# Design review: a minibinder for a polysialic acid O-acetyltransferase

The target is a polysialic acid O-acetyltransferase from Flavobacterium bizetiae, and the sequence used here may be a single domain of it. The site consists of two short strands and the loops around them, including the amino terminus. The binder is an 88-residue miniprotein.

Target sequence: MLSSGIRILTGDSHSIIDLNSETRINYASNVKIGSHVWIGLDSLILKGVEIGKDSIVGSKSILTKKYGSNVIIAGSPAKIIKENITWDRERTYI

Starting binder: SYYNANWDITLRVRVGGRVVVRRARSLREFKDVVDRLNAEDPEISRYVRIRFEVDEDDDDGGDVSLDINPPPDPEADPEVEITFRRLN

Co-folded model of the target and the binder:
């Protein structure tokens, strides 16, 4: 379930160069959002983020990591704040 | 419904110097936009595959899933931006 103001970015548009290897380190990375994920209002999902099924993203969160399933994720930068959860969607009767 | 509700969805894909912008007014239309992009634009689909699934199972109240796979490519520098805004 997506709230309003969700933004997803798979890249940074510019290169970050590691001075030791002299190579770019910030290539675009996959974004994966599983089924039954609740993403709160105005959240930002950056490159390499994975969100497992049944997880919740708090409003105005900035996601930067792989978080897994059945967790509540919140903050900027976002962290897991609760584990072993799920959520119910209200049923439609029409 | 949630799937047919008024949305403003913008998809921006950049591959090298080329930018493709697509818009959708619903989650279902956005699925069609993504499916057409994957099937009909080989200059994009060669570097980026976007999977957007809509689960309309009433038991779950309808769900979506998203998978964006831009492989690393220094010459193409593939990037995807998606924005979802719910309209009243």
């Amino acid at each position: 379930m997506l709230s309003s103001g969700i933004r997803i970015l798979t890249g940074d548009s510019h290169s970050i160069i590691d001075l030791n290897s002299e190579t770019r380190i910030n290539y675009a990375s996959n974004v994966k959002i599983g089924s039954h994920v609740w993403i709160g209002l105005d959240s930002l999902i950056l490159k390499g983020v994975e969100i497992g099924k049944d997880s919740i993203v708090g409003s105005k969160s900035i996601l930067t990591k792989k978080y897994g399933s059945n967790v509540i994720i919140a903050g900027s930068p976002a962290k897991i704040i609760k584990e072993n959860i799920t959520w119910d969607r209200e049923r439609t009767y029409i | 419904s949630y799937y047919n509700a008024n949305w403003d969805i913008t998809l921006r894909v950049r591959v090298g110097g080329r930018v493709v912008v697509r818009r959708a007014r619903s989650l279902r239309e956005f699925k069609d936009v993504v499916d057409r992009l994957n099937a009909e634009d080989p200059e994009i689909s060669r570097y980026v595959r976007i999977r957007f699934e809509v689960d309309e199972d009433d038991d779950d109240g309808g769900d979506v899933s998203l998978d964006i796979n831009p492989p690393p490519d220094p010459e193409a520098d593939p990037e995807v931006e998606i924005t979802f805004r719910r309209l009243n």

Every binding outcome here is computed from the interface of a predicted structure, and nothing is measured.

At the start, the binder's fourth strand pairs its backbone with target Val31 and Ile33, while its fifth runs along target Gly5 to Thr10. Around these strands, binder Asp63, Asp77 and Glu81 form salt bridges with target Arg89, Arg24 and Arg7, respectively. Each step makes one edit to the parent sequence, meaning the best design so far, and is judged against it.

## Step 1: E29D

The binder is changed by E29D, and what follows is a predicted impairment of binding. Position 29 lies in the binder's first helix, where neither glutamate nor the shorter aspartate keeps in contact with the target. Elsewhere, binder Asp57 gains a salt bridge to target Arg89, and binder Ser65 meets target Ser35. These gains do not explain the decline, and the edit is dropped.

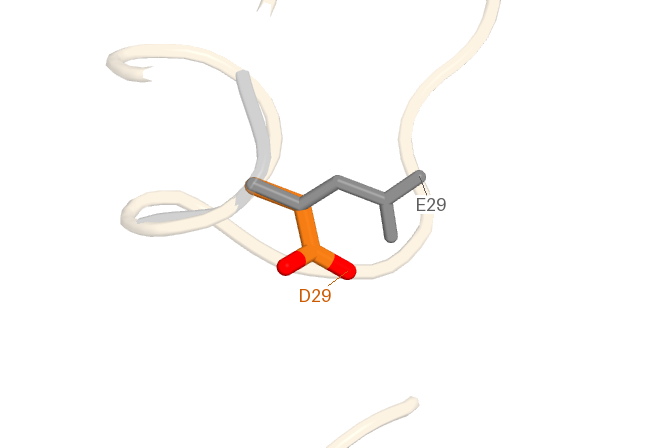
The E29D edit, with the old side chain gray and the new one orange; target residues, blue in close-ups, are too distant to appear here. In every panel, a dashed line is a polar contact in that particular model; the discussion ignores those that don't recur across predictions.

## Step 2: I82A

In this model, I82A appears to leave the binder far worse at binding the target. Ile82, in the binder's fifth strand, makes a backbone hydrogen bond with target Ile8, whereas the variant cannot be placed reliably on the target. Alanine offers the same backbone groups, so the likely loss is the hydrophobic bulk that steadies the strand. Ile82 stays.

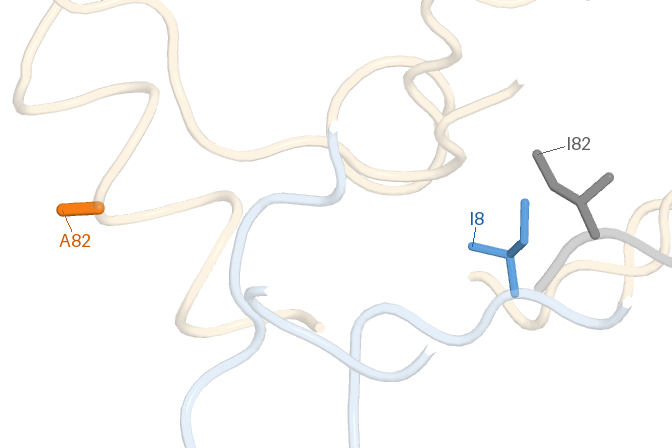
The I82A variant laid onto the earlier design's pose, beside target Ile8.

## Step 3: D67N

The predicted interaction between the target and the D67N variant suffers. Asp67, in the binder's fourth strand, rests against target Lys32, but asparagine finds no lasting partner. Binder Pro74 also loses touch with target Tyr27. The amide is about the size of the acid it replaces, which suggests that the cost comes from removing a negative charge near the lysine. The edit is discarded.

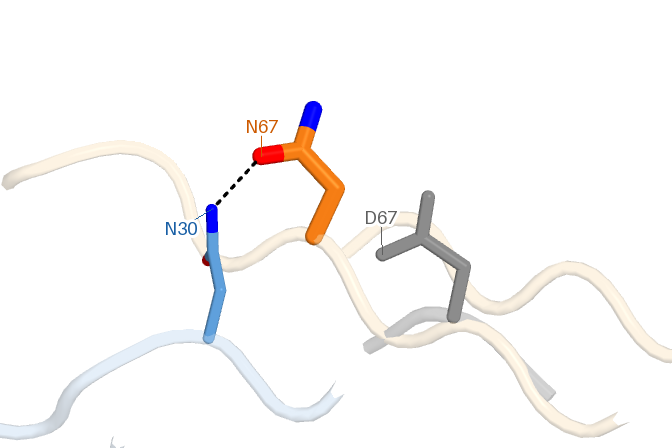
The D67N edit near target Asn30, with the old binder laid onto the new pose.

## Step 4: R86K

The binder is changed by R86K, and the computed result is a large impairment of binding. Arg86, in the binder's fifth strand, lies against target Ser4 and hydrogen-bonds to it through the backbone. With lysine, no dependable arrangement of the complex emerges. Positive charge alone seems insufficient, and arginine's reach or flat guanidinium group may help hold this end of the strand. Arg86 is retained.

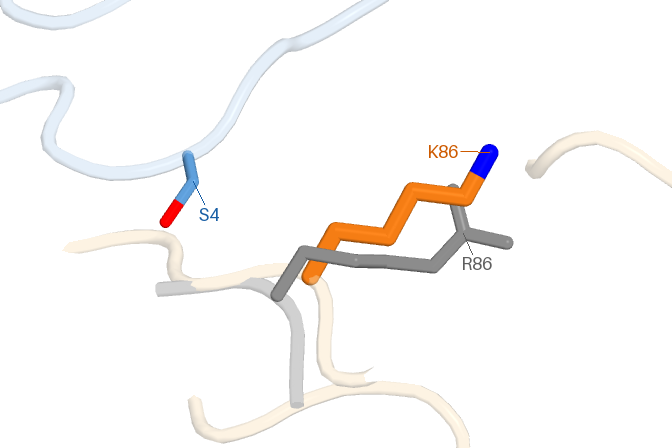
The R86K edit beside target Ser4.

## Step 5: D67E

In this model, D67E appears to make the binder better at binding the target. Where binder Asp67 leans on target Lys32, the longer glutamate only grazes target Asn30. The contact between binder Pro74 and target Tyr27 disappears, as it does with D67N, so that loss cannot account for their opposite outcomes.

Both acids outperform the amide, which is consistent with a preference for negative charge, although the contacts do not show why glutamate is the better acid. D67E is carried forward into the parent sequence.

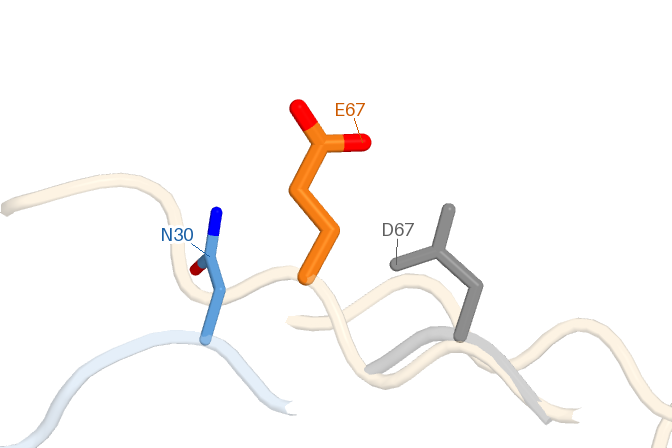
The D67E edit and target Asn30, with the old binder superimposed on the new pose.

## Step 6: G61D

The modelled interaction between the target and the G61D variant is essentially unaffected. Binder Gly61, in a loop, brushes target His36, while aspartate makes a backbone hydrogen bond to target Arg89. Binder Asp63 gains a hydrogen bond to target His36, and binder Val64 and Ser65 settle against target Leu2 and Gly34. However, binder Tyr2 releases target Met1 and Leu2, so gains and losses may cancel. The edit is not kept.

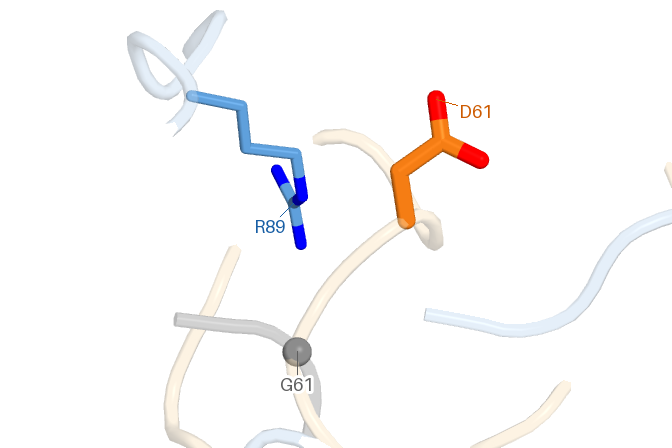
The G61D edit and target Arg89, with the old binder laid onto the new pose.

## Step 7: P70V

The binder is changed by P70V, and what follows is a predicted enhancement of binding. Pro70 sits in the loop just after the binder's fourth strand. It touches target Thr10 in the starting design but has no stable contact in the current parent sequence. Valine nestles against target Thr10, Ala28 and Ser29, and its backbone hydrogen-bonds to target Asn30.

Unlike proline, valine has a backbone NH and readily adopts an extended shape, so it plausibly prolongs the strand's hold while its branched side chain covers nearby small residues. Elsewhere, binder Val64 and Ser65 meet target Leu2 and Gly34, and binder Glu79 fits less closely against target Ser13. P70V joins D67E in the parent sequence.

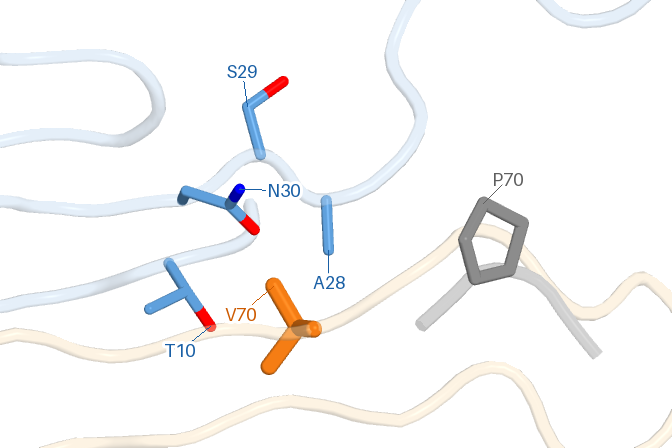
The P70V edit among target Thr10, Ala28, Ser29 and Asn30, with the old binder laid onto the new pose.

## Step 8: N69T

In this model, N69T leaves the binder no better or worse at binding the target. Asn69, in the binder's fourth strand, both touches target Asn30 and hydrogen-bonds to it. Threonine keeps the contact without the bond, suggesting that the bond adds little or that threonine's preference for strands compensates. Asn69 stays.

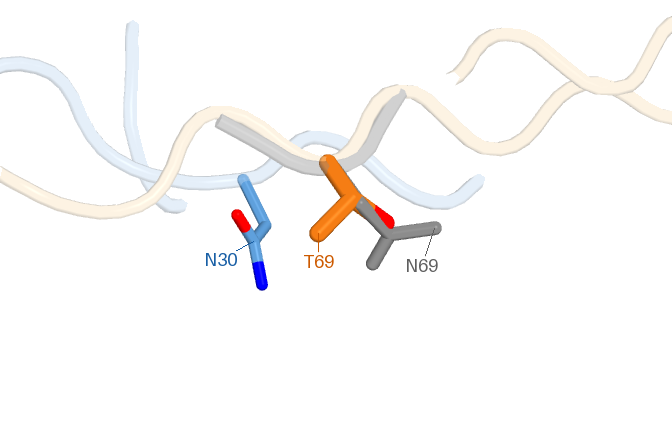
The N69T edit beside target Asn30.

## Step 9: G61W

The computed interaction with the G61W variant is little changed. In the current parent sequence, binder Gly61 makes a backbone hydrogen bond to target Arg89. Tryptophan gives this up and lies against target Met1. Glycine, aspartate and tryptophan all prove acceptable, as might be expected of an adaptable loop. The edit is set aside.

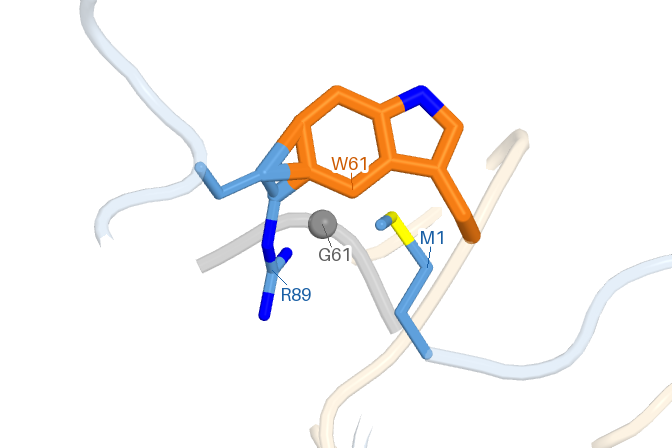
The G61W edit with target Met1 and Arg89, the old binder overlaid on the new pose.

## Step 10: R51E

Changing the binder by R51E has no net effect on predicted binding. Neither arginine nor glutamate at this position in the binder's third strand engages the target steadily, which probably explains why a charge reversal is tolerated. The parent sequence stands.

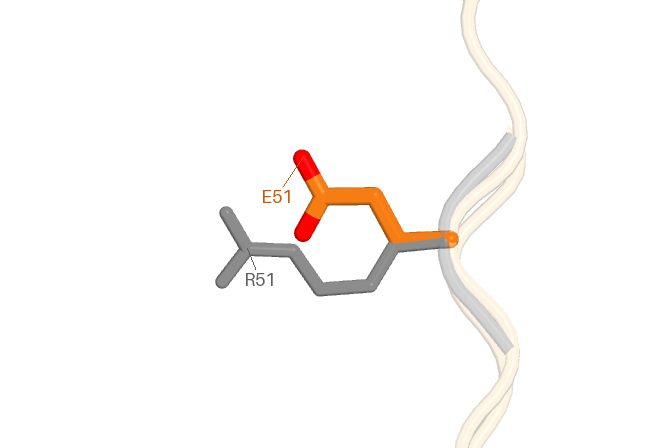
The R51E edit, with no target residue near enough to draw.

## Step 11: D63E

In this model, D63E appears to leave binding about where it is. Binder Asp63 rests on target His36 from a loop, and the longer glutamate adds hydrogen bonds to that histidine, including its backbone. Binder Pro74 regains target Tyr27, while binder Ser65 loses target Gly34. Competition from water may limit the value of the new bonds. The edit is not adopted.

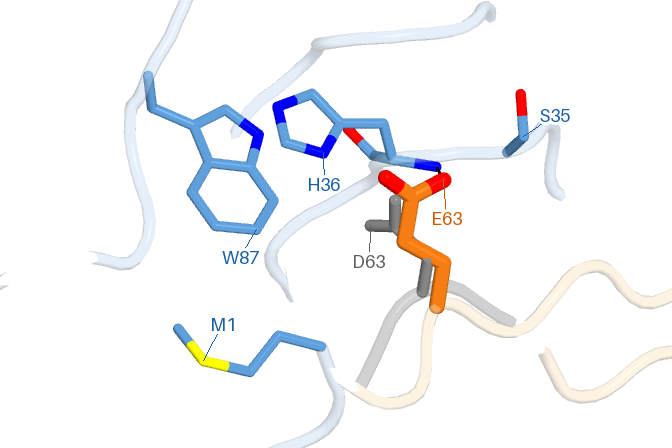
The D63E edit with target Met1, Ser35, His36 and Trp87.

## Step 12: E81F

The predicted interaction between the target and the E81F variant holds level. Glu81, in the binder's fifth strand, forms a salt bridge with target Arg7 and touches target Leu9. Phenylalanine lies against both, so contact with its ring may substitute for the lost charge pair. Glu81 remains.

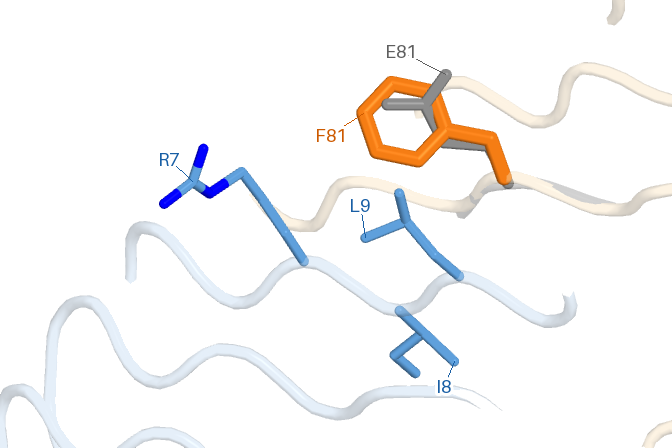
The E81F edit with target Arg7, Ile8 and Leu9.

## Step 13: Y2F

The binder is changed by Y2F, with no net effect on modelled binding. Tyr2, in the binder's opening loop, touches target Met1 and hydrogen-bonds to the backbone of target Leu2. Phenylalanine lacks the hydroxyl and holds neither contact, which implies that this attachment contributes little. The edit is left out.

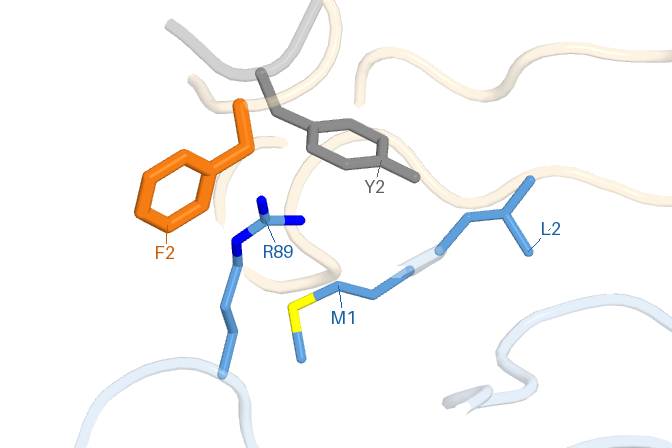
The Y2F edit with target Met1, Leu2 and Arg89.

## Step 14: I82L

In this model, I82L makes the binder neither better nor worse at binding. Leucine preserves the backbone pairing with target Ile8 and also presses against that residue. Binder Ser65 picks up target Ser35, while binder Ile68 loses its close fit against target Val31. Taken with I82A, this suggests that position 82 needs hydrophobic bulk but allows different branching. The parent sequence keeps isoleucine.

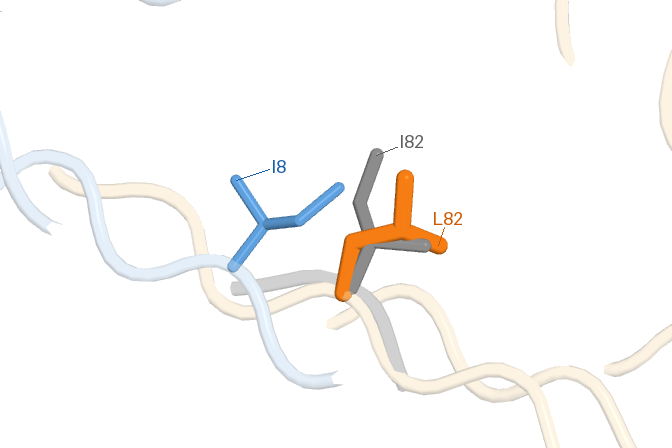
The I82L edit beside target Ile8.

## Step 15: V64L

The computed interaction with the V64L variant is largely unaffected. Both side chains reach target Leu2 from the binder's fourth strand. In the adjoining loop, binder Gly61 and Gly62 gain backbone bonds to target Met1 and His36, and binder Asp60 meets target Arg89, while binder Asp63 leaves target His36. The loop seems to have several comparable arrangements. Val64 stays.

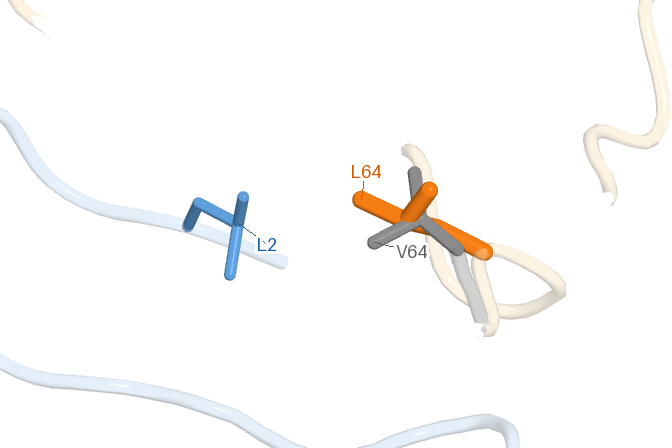
The V64L edit beside target Leu2.

## Step 16: R14L

The binder is changed by R14L, and no net effect on binding is predicted. Arg14, in the binder's first strand, hydrogen-bonds to target Ser13 in the starting design but only skims it in the parent sequence. Leucine loses even that, apparently at little cost. The edit is not carried forward.

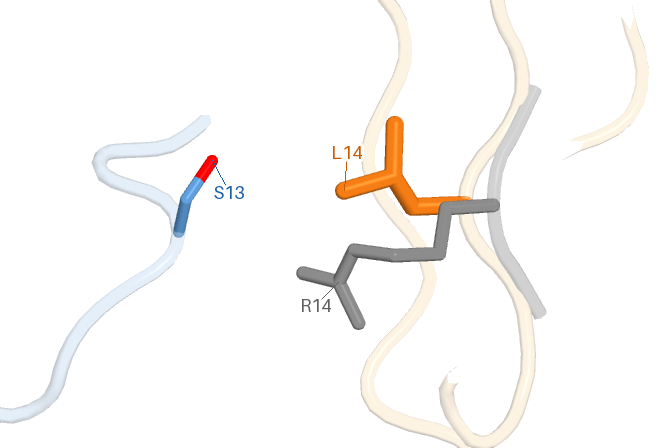
The R14L edit near target Ser13.

## Step 17: S65D

In this model, S65D appears neither to help nor to hinder binding. Ser65, in the binder's fourth strand, sits against target Gly34, whereas aspartate makes only glancing contact with target Ile33, Gly34 and Ser35. Binder Pro74 returns to target Tyr27. The added charge seems to find no partner, and serine is retained.

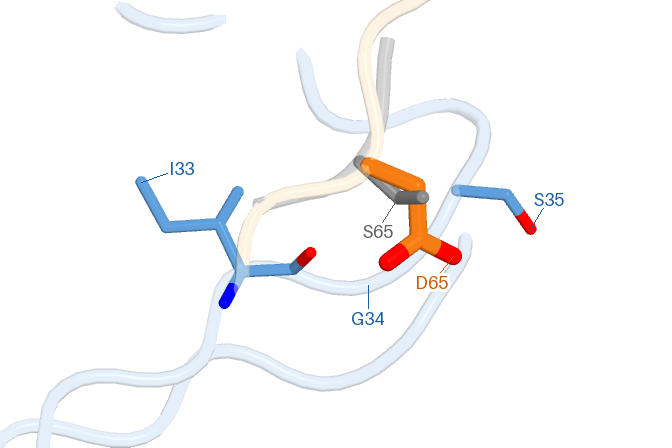
The S65D edit with target Ile33, Gly34 and Ser35.

## Step 18: D59N

The predicted interaction between the target and the D59N variant is much the same. Neither residue at this binder loop position maintains a target contact. That may be why removing the charge is harmless here, although the same substitution is costly at position 67. The parent sequence is unchanged.

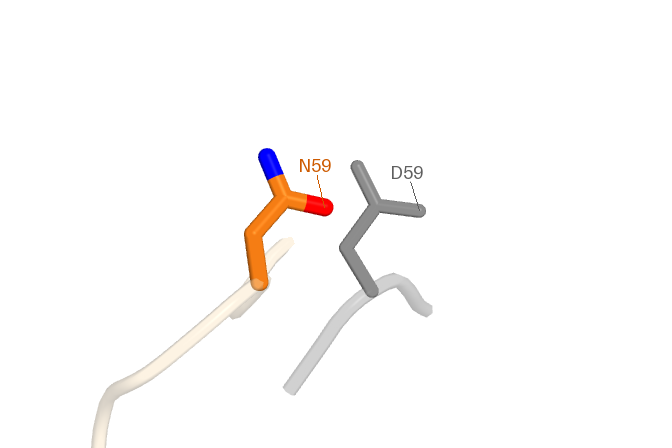
The D59N edit, with no target residue close enough to show.

## Step 19: T83I

Changing the binder by T83I brings no net change in computed binding. Threonine and isoleucine both lie against target Arg7 from the binder's fifth strand. Both are beta-branched and suit a strand, so the hydroxyl appears dispensable. The edit is not kept.

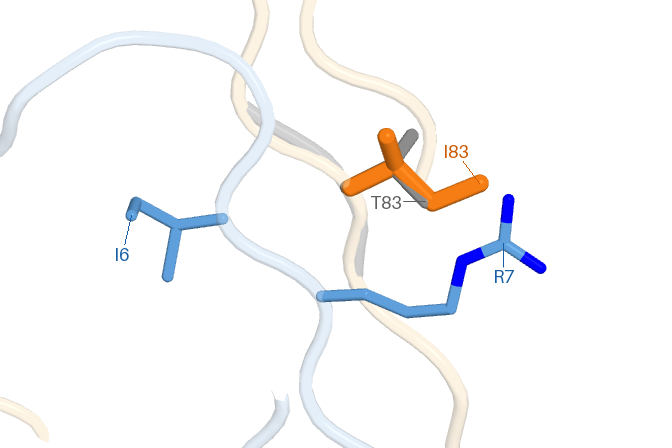
The T83I edit with target Ile6 and Arg7.

## The design with D67E and P70V

The best design overall carries D67E and P70V. Its predicted binding is far better than that of the starting binder, and its interface is modelled with confidence.

Final binder: SYYNANWDITLRVRVGGRVVVRRARSLREFKDVVDRLNAEDPEISRYVRIRFEVDEDDDDGGDVSLEINVPPDPEADPEVEITFRRLN

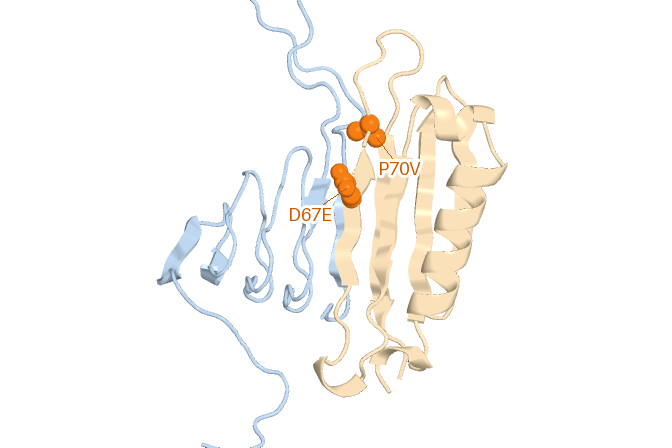
The whole final complex, with the target pale blue, the binder pale orange, and the side chains changed by D67E and P70V as orange spheres.

## What this target wants from a binder

The predictions favor a binder that pairs with both target strands. Binder Leu66 and Ile68 bond to the backbone of target Ile33 and Val31, while binder Val80, Ile82 and Phe84 pair along the stretch from target Thr10 back to Gly5. Of these hydrophobic residues only Ile82 is varied, and a bulky aliphatic side chain, isoleucine or leucine, is favored there.

Around that core, the predictions favor an acid at binder position 67, preferably glutamate, valine at 70 against target Thr10 and Ala28 to Asn30, and arginine at 86 beside target Ser4. Binder positions 69, 81 and 83 accept the alternatives tried, and extra contacts from the loop around 61 and 63 bring no predicted gain. The choices to avoid in the binder are proline at 70, asparagine at 67, aspartate at 29 for reasons the contacts leave open, and above all alanine at 82 or lysine at 86.